# A minibinder against a fungal cytochrome b5 domain

The starting design is a helical minibinder of 63 residues that lays its second helix along a largely hydrophobic site on a fungal cytochrome b5 heme-binding domain-containing protein.

Target sequence: MSSNTQVYSTKEVETHTTEQSAWVIIEGNVYDVTDFLEDHPGGKEILLSNCGKDSTELFQEYHTKKILAKTAEPMKIGVIAADSKI

Starting design: SEEERIRMIIEMSKSIIERVRAGGDLDRLFREMFGFLLNASPAAKNEEVRRYISEVVRLLDEQ

Backbone model:
Amino acid sequence: MSSNTQVYSTKEVETHTTEQSAWVIIEGNVYDVTDFLEDHPGGKEILLSNCGKDSTELFQEYHTKKILAKTAEPMKIGVIAADSKI
Amino acid sequence: SEEERIRMIIEMSKSIIERVRAGGDLDRLFREMFGFLLNASPAAKNEEVRRYISEVVRLLDEQ
Repeated sequence: MSSNTQVYSTKEVETHTTEQSAWVIIEGNVYDVTDFLEDHPGGKEILLSNCGKDSTELFQEYHTKKILAKTAEPMKIGVIAADSKI
Repeated sequence: SEEERIRMIIEMSKSIIERVRAGGDLDRLFREMFGFLLNASPAAKNEEVRRYISEVVRLLDEQ
């Protein structure tokens, strides 16, 4: 019915780079990947070093729509404010 | 080192390809690919890395 979509600034997302709270931005959406860190075999520290950042270019370049829909959507917590990019 | 990171990324991509071809759990493979892409972002300028990422994504997209 009504949307409860939370809106974030990029400055706020940049502070979420720890094991307690880790976020990424992809195509204007904010994803909470904190619990995903526990399941990632490639090492928590490397993934954390990429958190708090915008990864849109990589995900768009490689046509990753299925990966995002299947994996990232359940982790979506909101969107980036349109004005933070201008 | 950057060379070690690139080698690890390529080995991860080969592992994903093998598991998709062997009929692995697609939900788990999509999750691993998501983490792989986030980890590969700093090295995505490397031409060999880019070719492997493209092959993995295309293969999974066909599933």

Nothing here is measured; all structures and effects are computed predictions.

On helix 2, binder F34 sits among target residues including I26, F36, F59 and M75, with binder L37 and L38 alongside. Binder F30 rests on target K66, I67 and K70. Helix 3 covers target Y62 and pairs binder R50 with target E61. Each trial mutates the best binder so far, called the reference.

## Helix 2 and its surroundings

Trial 1 changes R to A at position 31, F to L at position 34 and I to K at position 53. Predicted binding is weaker, so the start remains the reference. No reliable pose emerges. The mutations remove the arginine that pairs with target D39, shrink the central side chain and put a charge where isoleucine meets target Y62; any could matter.

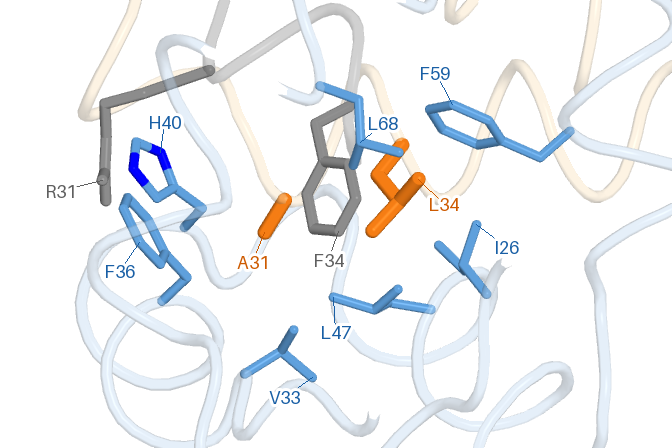
F to L at 34 and R to A at 31 near target F36 and F59, with old side chains gray, new ones orange and target residues blue. Throughout, dashed lines are the polar contacts of just the one model drawn; a bond that most other predictions lack is treated as absent in the text.

Trial 2 introduces F to Y at position 30 and N to S at position 39. Modelled binding improves, and both are kept. The tyrosine still lies on target K66, I67 and K70, though the backbone hydrogen bond to T71 goes. The serine stays against target I46 without asparagine's hydrogen bonds to H40 and L47. Binder E32 gains target P41, but the contacts do not clearly explain the improvement.

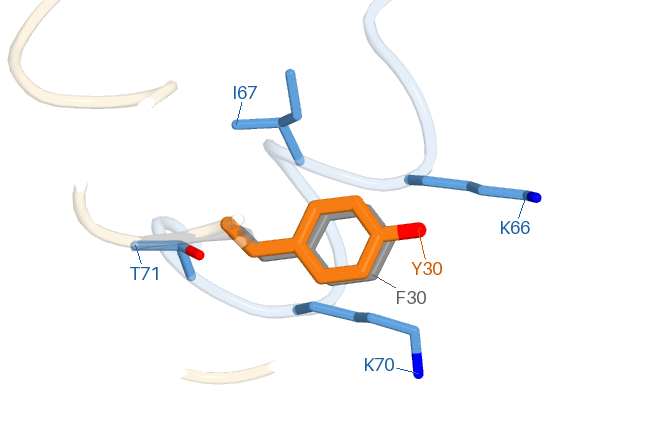
F to Y at 30, beside target K66, I67 and K70.

Trial 3 makes F to Y at position 34 and G to M at position 35. The pair seems to hurt predicted binding and is dropped. Tyrosine occupies much the same pocket as phenylalanine, while methionine presses on target F36, D39 and H40, where glycine makes little contact. Burying a hydroxyl among nonpolar groups may be costly, or methionine may crowd the interface.

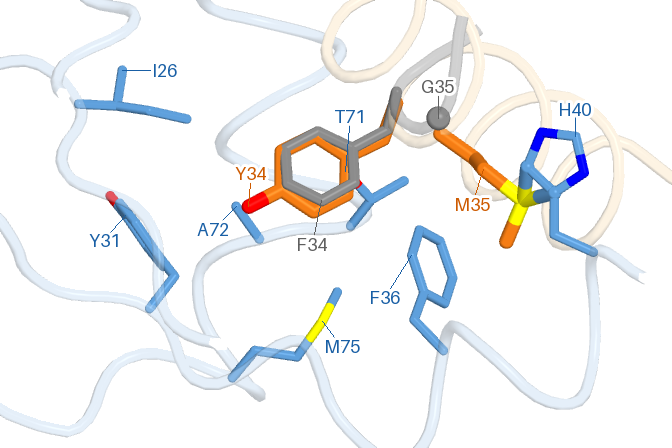
F to Y at 34 and G to M at 35, with target I26, F36, H40 and M75.

## The rim from target E61 to K70

Trial 4 changes D to N at position 61. The mutation is computed to benefit binding and is carried forward. Aspartate only grazes target K66, whereas asparagine hydrogen-bonds to the backbone of target H63. The likely reason is that an amide can donate a hydrogen bond and a carboxylate cannot.

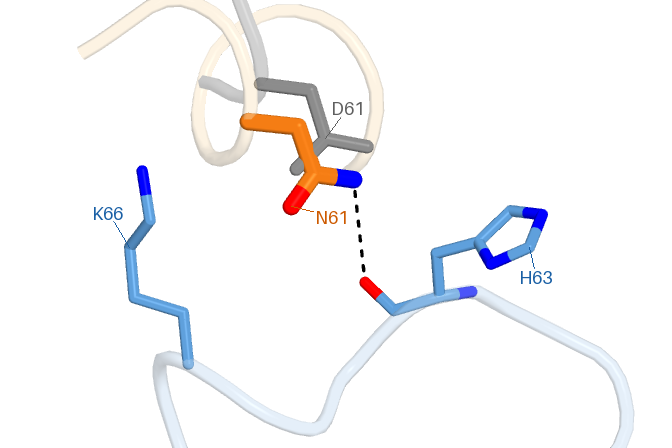
D to N at 61, beside target H63 and K66.

Trial 5 combines R to M at position 5, Y to F at position 30 and F to V at position 36. Predicted binding is stronger, giving a new reference. Position 5 trades a hydrogen bond to target S49 for nonpolar contact with I46. Position 30 keeps its partners, and position 36 has no stable ones before or after. The methionine plausibly helps, but its share is not isolated.

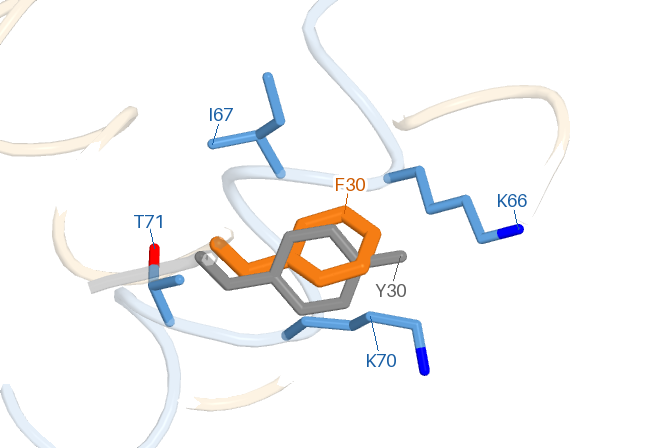
Y to F at 30, with target K66, I67 and K70.

Trial 6 introduces F to W at position 30. Modelled binding weakens, so phenylalanine stays. Both rings cover target K66, I67 and K70, but binder F34 now loses target L68 and binder L37 loses target T64. The larger ring may nudge helix 2 out of its best fit.

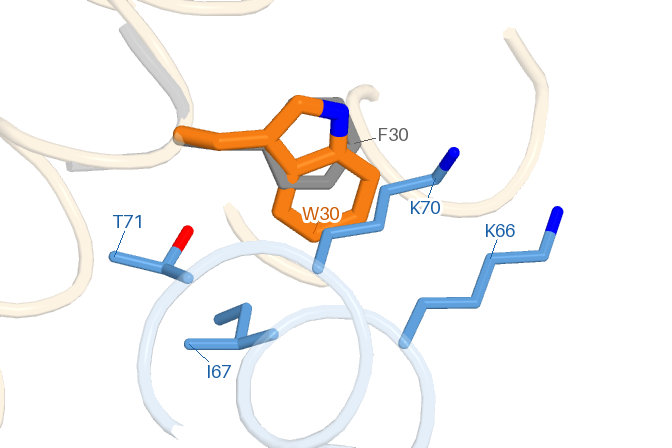
F to W at 30, against target K66, I67 and K70.

Trial 7 changes N to D at position 61. This appears to hurt computed binding, and asparagine is retained. The binder's backbone still bonds to target K66, but the hydrogen bond to target H63 disappears, which supports the donor explanation from trial 4.

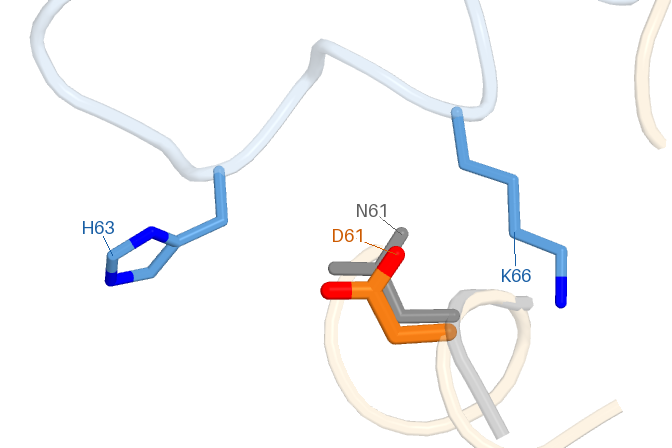
N to D at 61, with target H63 and K66.

Trial 8 makes R to P at position 50. The variant is predicted to bind less readily and is set aside. The salt bridge to target E61 gives way to a glancing contact with Y62. The lost charge pair probably matters, and proline, lacking a backbone NH, may also disturb helix 3.

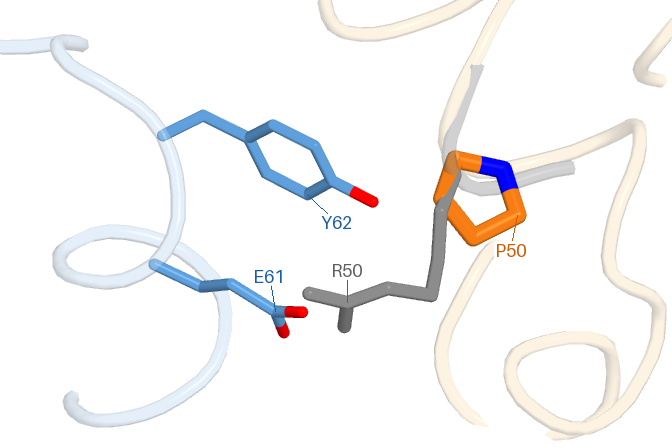
R to P at 50, near target E61 and Y62.

Trial 9 pairs F to R at position 30 with S to W at position 54. Together they are highly detrimental to predicted binding, and neither is kept. Arginine loses the ring's contact with target I67 and brings positive charge close to K66 and K70. Tryptophan extends serine's contact with target Y62 to E61 and H63. Repulsion is a plausible cause, though the added bulk may contribute.

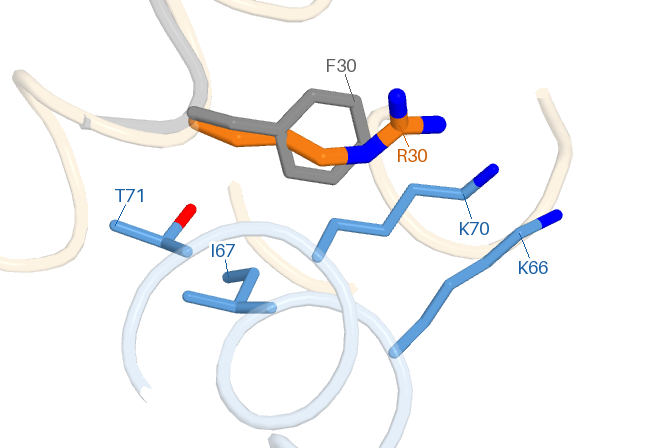
F to R at 30, beside target K66, I67 and K70.

## The hydrophobic centre and its flanks

Trial 10 changes M to L at position 12, L to F at position 37 and V to A at position 56. Computed binding is stronger, and all three enter the reference. Binder F37 keeps target F59 and T64 and exchanges I67 for L58 and Y62. Binder L12 newly reaches target P41, while position 56 stays off the interface. A ring among the target's aromatics may fill the space better, though it is not tested alone.

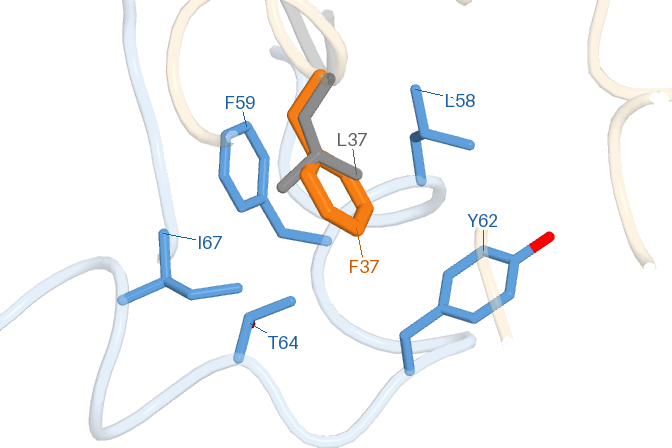
L to F at 37, among target L58, F59, Y62 and T64.

Trial 11 introduces E to P at position 47. Predicted binding is essentially unchanged, and the reference stands. Neither residue makes lasting contact with the target, so this proline, unlike that at position 50, removes no interaction with it.

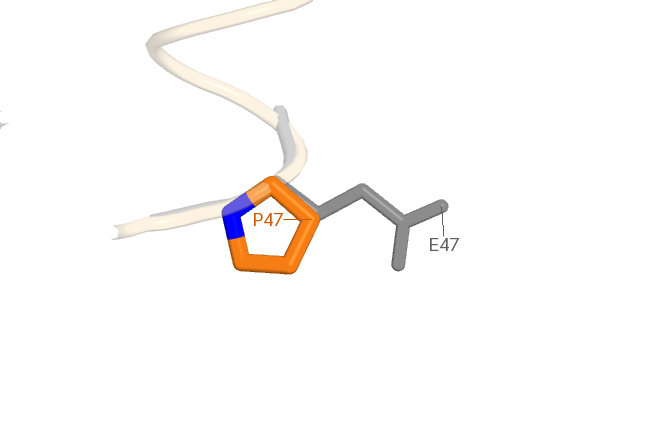
E to P at 47, with no target residue close enough to draw.

Trial 12 combines F to V at position 30, E to R at position 32 and F to M at position 34. The set seems to hurt modelled binding badly and is discarded. Methionine misses target I26, V33, A72 and M75, suggesting an underfilled pocket. Valine exchanges target K66 for T71, and arginine only brushes target P41, on which the glutamate rests.

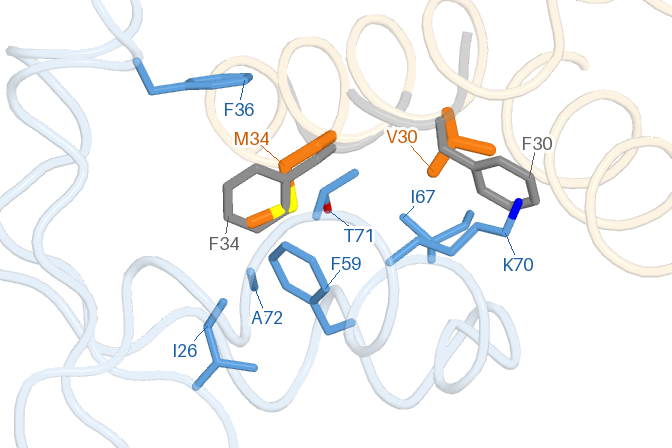
F to M at 34 and F to V at 30, with target I26, F36, F59 and I67.

Trial 13 makes R to L at position 31 and R to W at position 50. The variant is expected to bind far less readily and is not kept. It cannot be placed reliably, so its contacts are unknown. In the reference, binder R31 hardly engages the target while R50 pairs with target E61, making that salt bridge one suspect.

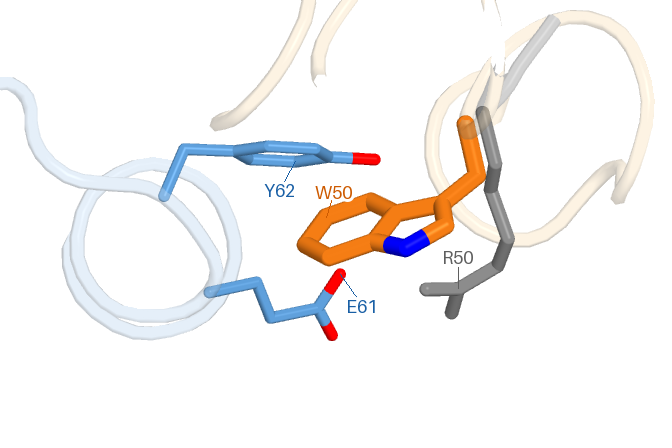
R to W at 50, laid onto the reference pose beside target E61 and Y62.

Trial 14 changes L to K at position 12, F to W at position 37 and S to Q at position 39. The predicted effect on binding is strongly detrimental, so the reference holds. Lysine lets go of target P41, and tryptophan leaves target T64 while reaching I26 and S55. Glutamine swaps serine's contacts with target H40 and I46 for L47 and a hydrogen bond to the G42 backbone. The larger side chains may displace helix 1, where binder M8 also loses contact.

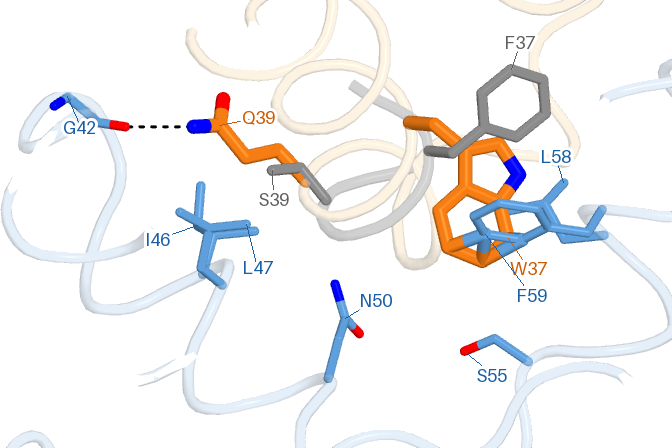
F to W at 37 and S to Q at 39, with target G42, L47, S55 and F59.

Trial 15 pairs F to I at position 34 with L to R at position 38. Computed binding is far weaker, and both are dropped. There is no dependable pose to inspect. Binder L38 ordinarily sits among target V24, V33, F36, L47 and F59, so arginine would probably bury a charge, while isoleucine may underfill the neighbouring pocket.

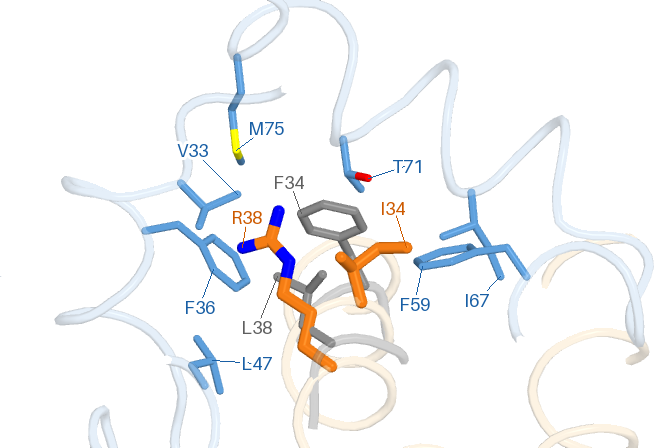
F to I at 34 and L to R at 38, laid onto the reference pose near target V33, F36, L47 and F59.

Trial 16 introduces L to Q at position 12, F to R at position 30 and F to L at position 37. Predicted binding is greatly weakened, and none is adopted. Glutamine loses target P41, arginine sits near the like charge of target K66, and leucine retains only target F59. Repulsion and thinner packing may add up.

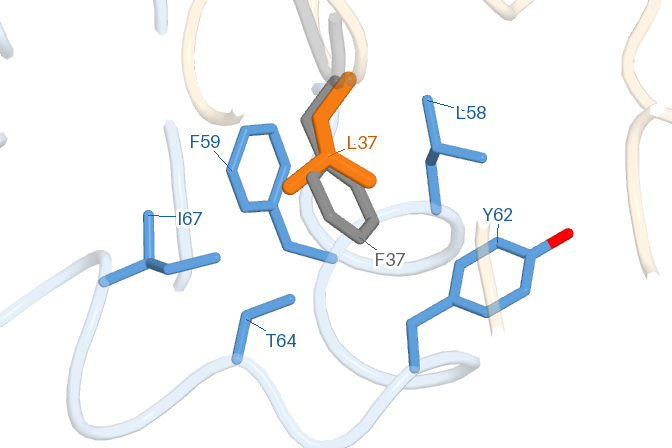
F to L at 37, with target L58, F59, Y62 and T64.

Trial 17 changes L to W at position 38. This appears to hurt modelled binding severely, so leucine stays. Tryptophan reaches target I26, H40 and S55 but gives up V33, F36 and the backbone hydrogen bond to N50. Binder F34 also loses target I26. The ring is probably too large, gaining neighbours at the expense of the surrounding fit.

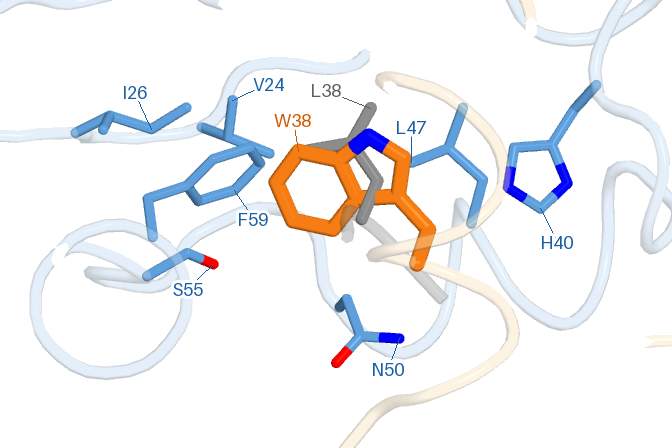
L to W at 38, among target V24, I26, L47 and F59.

Trial 18 combines L to Y at position 12, F to W at position 37 and I to Q at position 53. The variant is predicted to bind far less readily and is set aside. Tyrosine keeps target P41, glutamine keeps target Y62, and tryptophan trades target L58 for I67. Binder M8, E32 and M33 lose contacts, hinting at crowding, but these modest shifts do not fully explain the drop.

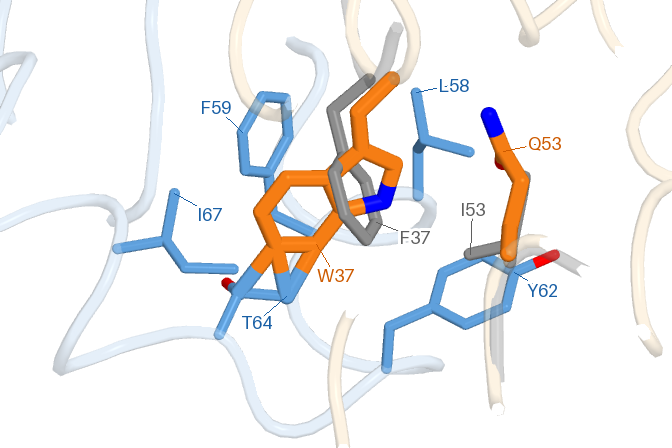
F to W at 37 and I to Q at 53, with target L58, F59, Y62 and I67.

## The whole interface

The best design comes from trial 10 and is predicted to bind far better than the start, from which it differs by M5, L12, V36, F37, S39, A56 and N61.

Final design: SEEEMIRMIIELSKSIIERVRAGGDLDRLFREMFGVFLSASPAAKNEEVRRYISEAVRLLNEQ

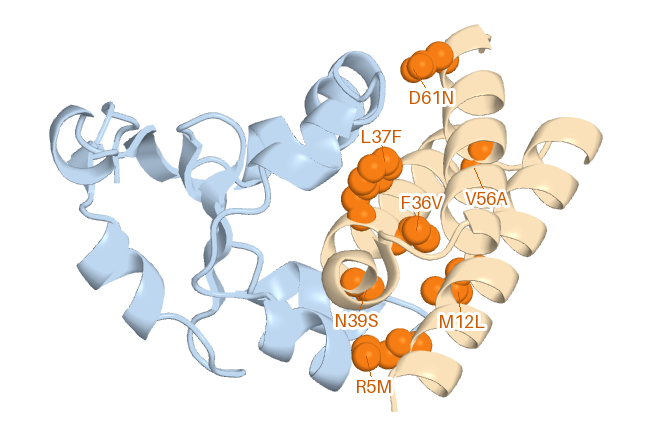
The final complex, with the target pale blue, the binder pale orange and side chains that differ from the start as orange spheres.

The predictions favor a closely fitted hydrophobic face on binder helix 2: phenylalanine at 30, 34 and 37, and leucine at 38. Nonpolar M5 and L12 and a small S39 accompany improvements, although they, like positions 34 and 37, are tested only in combinations. On helix 3, single mutations support arginine at 50, opposite target E61, and asparagine at 61, bonding to the backbone of target H63.

The predictions disfavor tryptophan at binder positions 30 and 38 and proline at 50. Less directly, they argue against tryptophan at 37, smaller or more polar side chains at 34, and positive charge at 30, beside the target's lysines, or at 38, within its nonpolar pocket.